Changing a minibinder against a Streptomyces ArsR/SmtB family transcription factor

The target is an ArsR/SmtB family transcription factor from Streptomyces, with this sequence: MKSEDQQARRAGELLPQPDVAEIDLVKVMHALGDSTRMHLFRTFAETGLQCDCSSERLGLSHLHKSTVSHHLRILRESGLTSTWAVGRNRYVELRRDDLESRFPGLVEVLLSSGTA

The starting minibinder has this sequence: HIDWGDFSDRITRLLRQLRKAAKGDPPARKIVDIAQKIFEEVRRQSDDDDEDSAEEFRRRFAEAAREYRDGSSAAERFFASLEHTILLLLSAQ

In silico complex, binder last:
Amino acid sequence: MKSEDQQARRAGELLPQPDVAEIDLVKVMHALGDSTRMHLFRTFAETGLQCDCSSERLGLSHLHKSTVSHHLRILRESGLTSTWAVGRNRYVELRRDDLESRFPGLVEVLLSSGTA
Amino acid sequence: HIDWGDFSDRITRLLRQLRKAAKGDPPARKIVDIAQKIFEEVRRQSDDDDEDSAEEFRRRFAEAAREYRDGSSAAERFFASLEHTILLLLSAQ
Repeated sequence: MKSEDQQARRAGELLPQPDVAEIDLVKVMHALGDSTRMHLFRTFAETGLQCDCSSERLGLSHLHKSTVSHHLRILRESGLTSTWAVGRNRYVELRRDDLESRFPGLVEVLLSSGTA
Repeated sequence: HIDWGDFSDRITRLLRQLRKAAKGDPPARKIVDIAQKIFEEVRRQSDDDDEDSAEEFRRRFAEAAREYRDGSSAAERFFASLEHTILLLLSAQ
């Protein structure tokens, strides 16, 4: 599954996202100020590259596809994630190295909010 | 039941990293400073009652978020995200 997703991404087109230097803290925290987007952020941190091929893969079977797409767009536009479009599918991953470069130590703290 | 020592350590680390990340961003820095001030005030008052102190911090920060009027929806959302993170720390398991 994961290696198939990485191969499929190679065929995809990277959707618009902010450059690393343009990633803005207020926009990042706004994107994370929603329980669904916080869930997605944690999911991508755990899984790496993920396909939105079904809401079940994202743990969001209870939401319409258009709602999931909206959340993924907000994450992309904030600079938290990169998205590649392959046909109707979106392949998404956390921009972990970019976020670490822009805000050293922040992602770790946001992900370890319960434990060290 | 919230262990105040553990909660206090988590909030300290979060606010430290957010203050660092907000360098050069005055609106974000102001919000972090508000959270820091409330946290320090609650910490000073908290030696005798761990459960009340964590909830008191949450309550005061939520009130500050409702009273904050920057005119920017991004700033309001940042407040909400920080409040949400605090709630996650209070319910950590």

Every structure and binding outcome here is a computed prediction, and none is measured.

With the starting sequence as the parent, L89M keeps predicted affinity for the target at about baseline. The binder's L89, in helix 4, has no consistent contact with the target, and the more flexible methionine only grazes the target's S113. Exchanging one hydrophobic side chain for another seems to matter little here, and the parent sequence stays as it is.

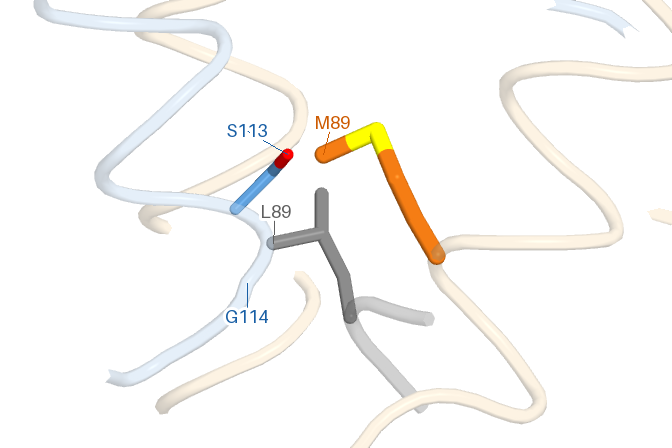
L89M beside the target's S113 and G114, with the old side chain in gray, the new one in orange and target residues in blue. Only one of the repeated predictions is pictured each time, with dashes for its possible hydrogen bonds; only those that persist from model to model count as bonds in the text.

Introduced into this binder, D25Y/L89V is a large setback for predicted binding. The binder's D25 lies in a loop near the target's D24, so removing its negative charge might seem helpful. Yet with tyrosine there and a β-branched valine in helix 4, the binder cannot be placed reliably on the target. Either change could be responsible, and both are dropped.

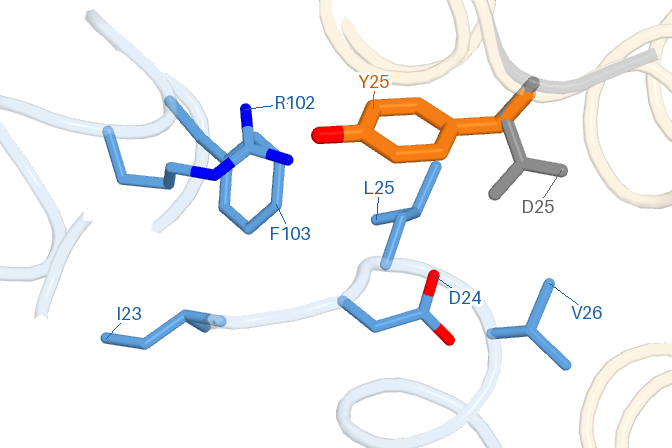
D25Y, overlaid on the parent's pose, near the target's D24, L25, V26 and F103.

R10N/L18Y, applied to the same parent, yields a design predicted to bind far more loosely. Both positions are in helix 1, where R10 rests against the target's G114 and L18 against its M29. Asparagine shortens the first side chain and removes its charge, while tyrosine brings bulk and a hydroxyl to a hydrophobic contact. The design has no dependable binding mode to show which matters more, and it is set aside.

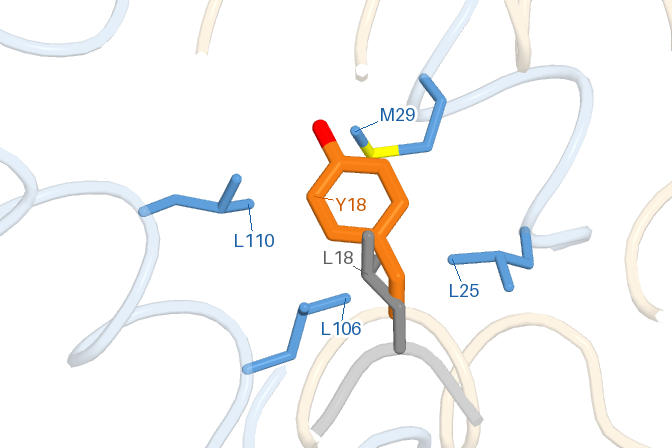
L18Y, overlaid on the parent's pose, with the target's L25, M29, L106 and L110.

For S81V, predicted binding worsens sharply. The binder's S81, in helix 4, only brushes the target's M29 and G33, but with valine in its place the model finds no convincing complex. A branched, nonpolar side chain may fit poorly so close to the target's helix, or the serine's polarity may be missed. The parent keeps its serine.

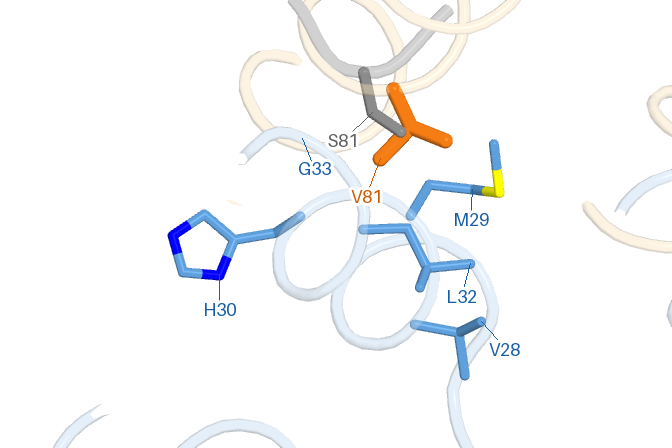
S81V, overlaid on the parent's pose, beside the target's M29, H30 and G33.

Against the parent sequence, Q17I/K20R raises predicted affinity. In helix 1, Q17 lies against the target's G105 and V109, and isoleucine keeps those contacts while also reaching L106. K20 only skims the target's P104, and R20 has no consistent partner. Elsewhere, the binder's R10 gains a hydrogen bond to the backbone of the target's S112, and the binder's L18 meets the target's L25. A hydrophobic side chain on a hydrophobic patch is the likelier explanation, though neither change is tested alone. This design becomes the parent sequence.

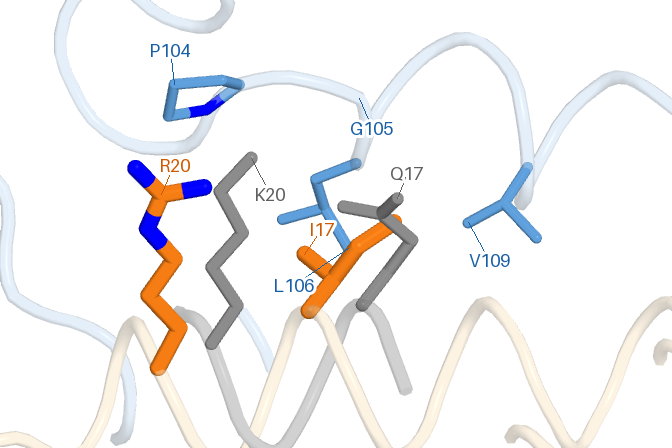
Q17I/K20R with the target's P104, G105, L106 and V109.

Introduced into the new parent, R13K/L18I is a neutral change for predicted binding. R13, in helix 1, forms a salt bridge with the target's E108, which lysine gives up while lying against the target's V109. Isoleucine at 18 touches the target's L25 and M29 just as leucine does. Unless the two effects cancel, this suggests that the salt bridge is dispensable and that position 18 accepts a similar aliphatic side chain. The parent is unchanged.

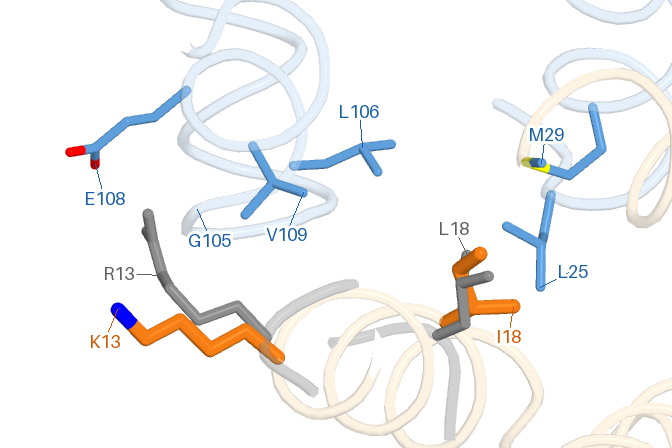
R13K/L18I with the target's L25, M29, E108 and V109.

L18A/A21V yields a far looser binder in the prediction. Alanine removes most of the side chain that covers the target's L25 and M29, while valine adds bulk where the binder's A21 sits against the target's L25 and F103. No reliable complex emerges. A cavity at 18, crowding at 21 or both could account for this, and neither change is kept.

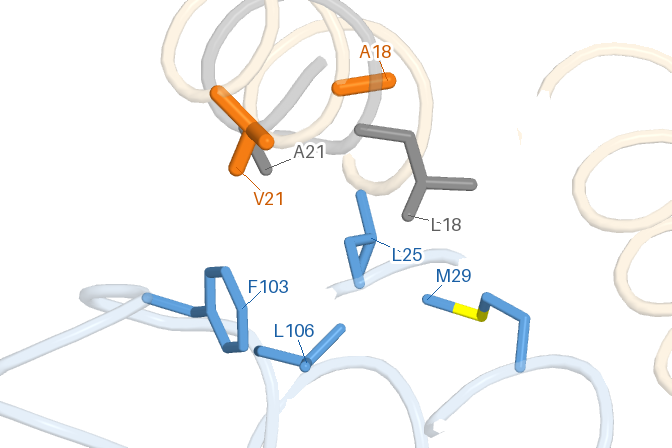
L18A/A21V with the target's L25, M29, F103 and L106.

With L82I, predicted binding improves greatly. Leucine and isoleucine at this helix 4 position both make only glancing contact with the target's M29, so the local contacts do not explain the gain. The differences lie elsewhere: the binder's R10 adds hydrogen bonds to the backbone of the target's V109 and L110, the binder's D25 is no longer close to the target's D24, and the binder's L18 loses touch with the target's L25. The new side chain may subtly alter how the binder's helices settle on the target. L82I joins Q17I/K20R in the parent sequence.

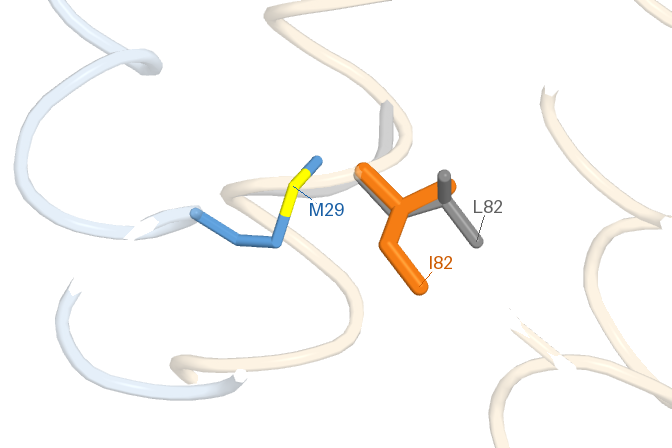
L82I beside the target's M29.

With that parent as the baseline, L14E/F78W lowers predicted affinity steeply. L14, in helix 1, lies against the target's V109, and F78, in helix 4, covers the target's L25, V26 and M29. Glutamate puts a charge into the first hydrophobic contact, and tryptophan puts a larger ring into the second. Either could explain why the design cannot be positioned with confidence, and both are discarded.

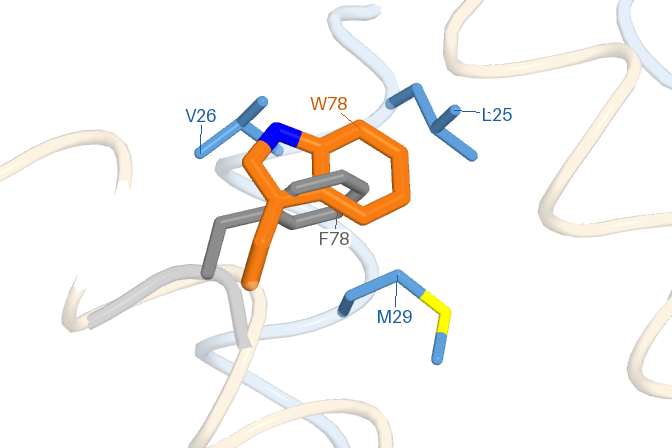
F78W, overlaid on the parent's pose, with the target's L25, V26 and M29.

Introduced on its own, A21Q is a major setback for predicted binding. Glutamine still touches the target's L25 and F103, but further along helix 1, I17 loses the target's V109 and R10 loses its hydrogen bond to the backbone of the target's L110. New contacts from the binder's L18 to the target's L25, and from the binder's R77 to the target's H30, do not compensate. A larger side chain at 21 probably disturbs the seating of the helix, so alanine stays.

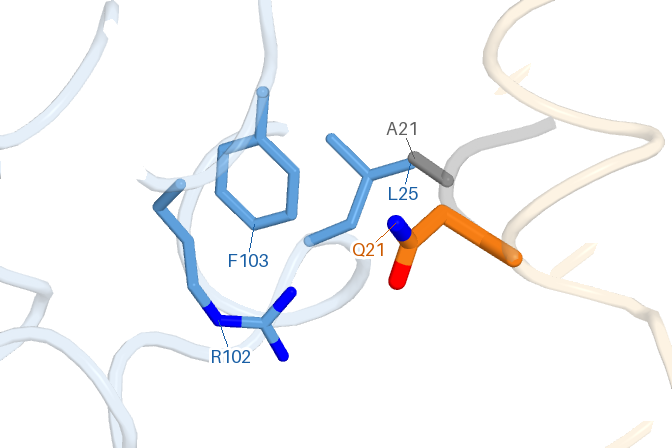
A21Q with the target's L25, R102 and F103.

S81A, applied to the parent, yields a binder expected to hold the target much more weakly. In this parent S81 rests against the target's M29, and alanine does too. Further off, the binder's R10 loses its bond to the backbone of the target's L110, while the binder's L18 regains the target's L25. These shifts hardly explain so large a drop. Since both alanine and valine fare badly, polarity at 81 may matter more than size, and serine is retained.

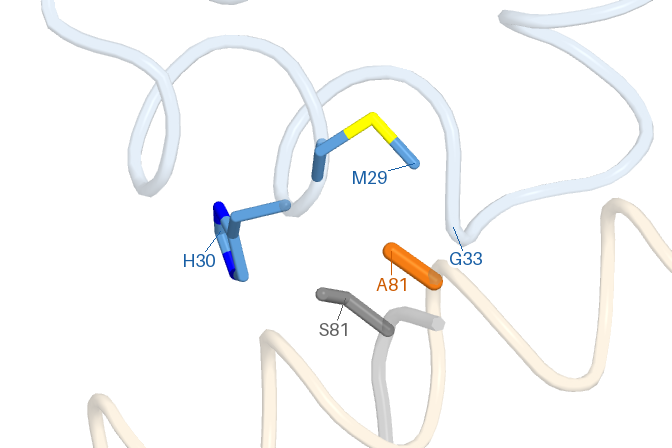
S81A beside the target's M29, H30 and G33.

For L14Y/L18S, predicted binding worsens greatly, and the binder shifts on the target. Tyrosine at 14 leaves the target's V109 for its L25 and L106, while the small, polar serine at 18 gives up the target's M29 and only grazes L25. The binder's I17 loses the target's G105, R10 loses its bond to the backbone of the target's L110, and S81 now meets the target's V26. The two leucines appear to help keep helix 1 in register, though their roles are not separated here. Both remain in the parent.

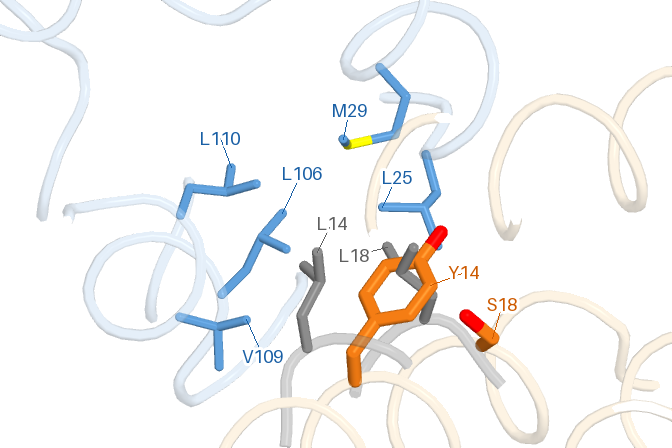
L14Y/L18S with the target's L25, M29, L106, V109 and L110.

Compared with the parent sequence, A21K/A92L lowers predicted affinity by a wide margin. Lysine brings a long, charged side chain to the spot where A21 meets the target's L25 and F103. Leucine enlarges A92, which lies in helix 4 and just reaches the target's R42. The model gives no trustworthy arrangement, and the pair is dropped. The result fits a need for a small residue at 21, although A92L may contribute.

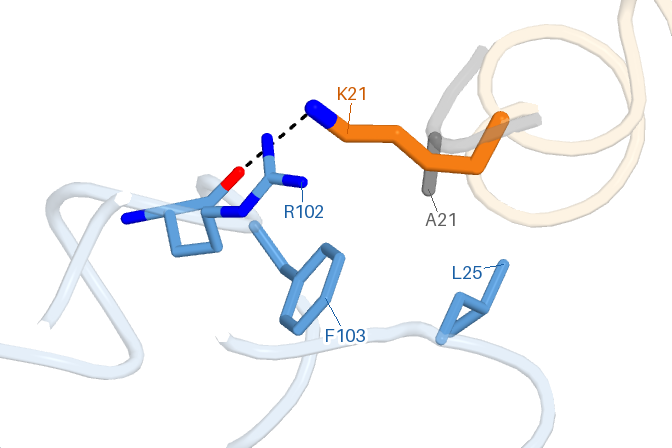
A21K with the target's L25, R102 and F103.

Introduced into this binder, F78Y/Q93E is a severe setback for predicted binding. Tyrosine keeps the target's V26 and M29 but loses its L25, which the binder's L18 now touches. At the binder's C-terminus, Q93 brushes the target's G114, whereas glutamate has no lasting contact. R10 also loses its bonds to the backbone of the target's V109 and L110. A hydroxyl may suit the hydrophobic patch around 78 poorly, but the added charge at 93 cannot be ruled out. Neither change is carried forward.

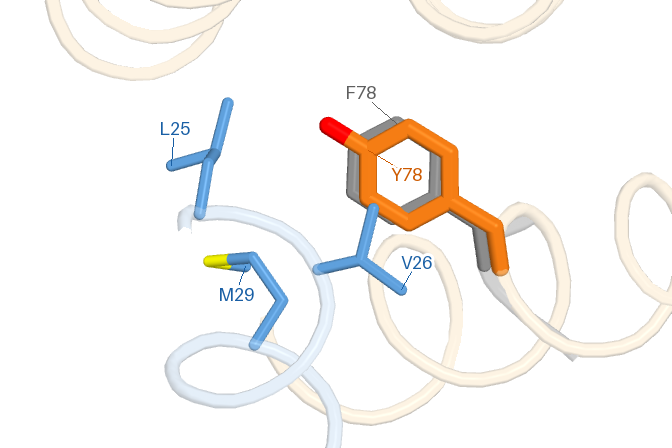
F78Y with the target's L25, V26 and M29.

R10L yields a much looser binder in the model. In the parent, R10 donates hydrogen bonds to the backbone of the target's V109, L110 and S112, and also bonds to the S112 side chain. This is where a target helix ends, and such sites tend to offer free carbonyl groups to a positive side chain. Leucine avoids arginine's like-charge approach to the target's R42, but its side chain cannot form hydrogen bonds, and no well-defined complex results. Arginine stays.

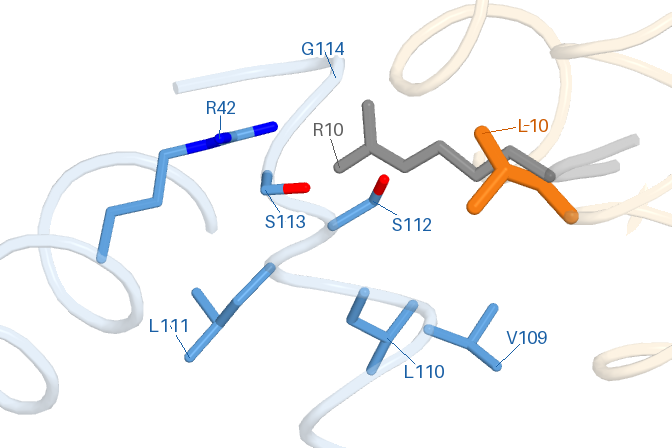
R10L with the target's R42 and its stretch from V109 to G114.

With R10Y, predicted binding worsens markedly. Tyrosine keeps a hydrogen bond to the backbone of the target's V109 and lies against its V109 and S113, but the bonds to L110 and S112 are gone. The binder's L89 now meets the target's S113, and the binder's D25 is again near the target's D24. A neutral hydroxyl seems a poor substitute for arginine's charged, multi-donor tip, and the change is rejected.

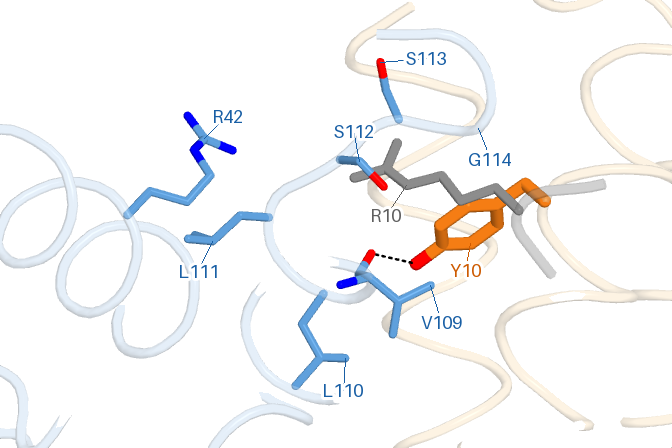
R10Y with the target's R42, V109, L110, S112 and S113.

With the parent as the baseline, R10G sharply lowers predicted affinity. Glycine removes the side chain along with its bonds to the target's V109, L110 and S112, and it may also weaken helix 1. The binder finds no reliable placement. Relief from the charge of the target's R42 apparently does not repay the loss, so the parent stands.

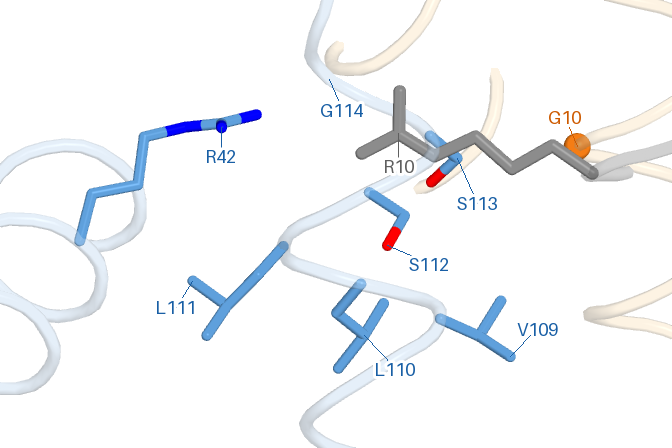
R10G near the target's R42, V109, L110 and S112.

Introduced together, R10F/F78L is a large setback for predicted binding. Phenylalanine at 10 lies against the target's V109 and S113 without any of arginine's hydrogen bonds. Leucine at 78 keeps only the target's V26, giving up M29 and L25, although the binder's L18 picks up the latter. The other replacements of R10 suggest that losing arginine is enough to explain this, so the cost of F78L itself remains unknown. Both are left behind.

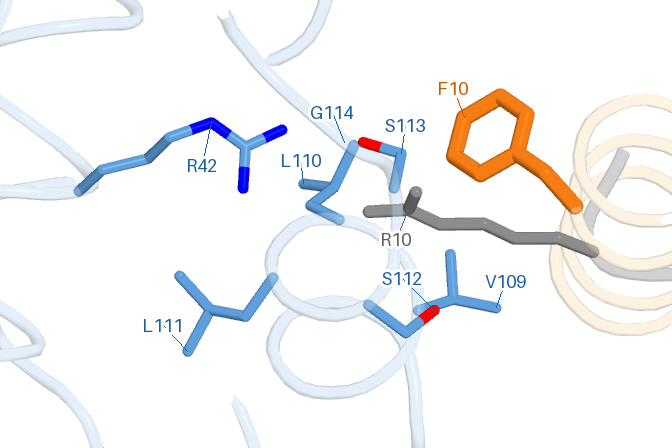
R10F with the target's R42, V109, L110, S112 and S113.

S81D/T85V, applied to the parent, yields a binder predicted to be tighter. Both positions are in helix 4 and rest against the target's M29. Aspartate keeps that contact and also reaches the target's H30, forming a hydrogen bond with it, which fits the idea that 81 prefers a polar side chain. Valine replaces threonine's hydroxyl with a methyl group and adds contact with the target's hydrophobic L32. Nearby, the binder's L89 now meets the target's L110. Either change or both may supply the gain, and both are kept.

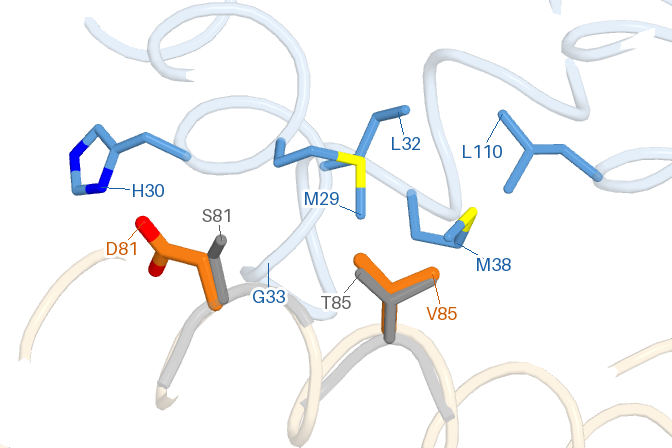
S81D/T85V with the target's M29, H30, L32, G33, M38 and L110.

The best design overall carries Q17I/K20R/S81D/L82I/T85V. It has a confidently modelled interface and is predicted to bind far better than the starting binder.

Its sequence is: HIDWGDFSDRITRLLRILRRAAKGDPPARKIVDIAQKIFEEVRRQSDDDDEDSAEEFRRRFAEAAREYRDGSSAAERFFADIEHVILLLLSAQ

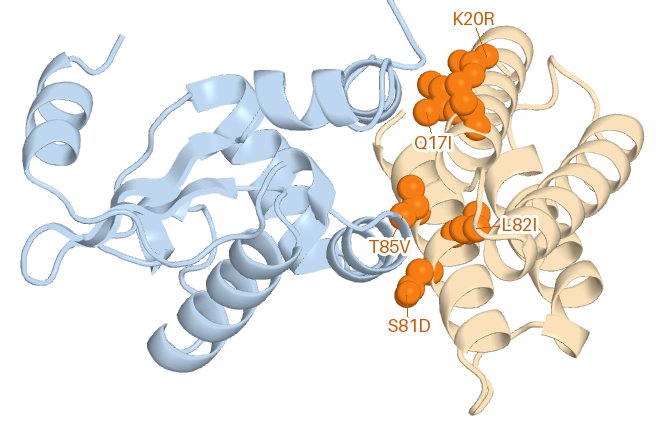
The whole final complex, with the target in pale blue, the binder in pale orange and the side chains that differ from the start as orange spheres.

The predictions favor a binder that covers this target's hydrophobic surface with helices 1 and 4 and adds well-placed hydrogen bonds. In helix 1, they favor arginine at 10, bonded to the target's backbone at V109, L110 and S112, even with the target's R42 nearby. They favor aliphatic side chains at 14, 17 and 18 against the target's V109, L106 and M29, and a small alanine at 21 against its L25 and F103. The salt bridge from the binder's R13 to the target's E108 appears less important.

In helix 4, the predictions favor phenylalanine at 78 over the target's L25, V26 and M29, and a polar residue at 81, with aspartate able to bond to the target's H30. Isoleucine is preferred at 82, apparently for an indirect reason, and valine at 85, tested only alongside D81, suits the target's M29 and L32. The binder's H84 bonds to the backbone of the target's G33, and the binder's L88 lies against the target's D34, S35 and M38, though neither position is varied.

The clearest things to avoid, according to the predictions, are replacing R10, enlarging A21 and putting a nonpolar side chain at 81. Charge or aromatic bulk at 14, a much smaller or larger residue at 18, and alternatives to phenylalanine at 78 also look unfavorable, although that evidence comes only from paired changes.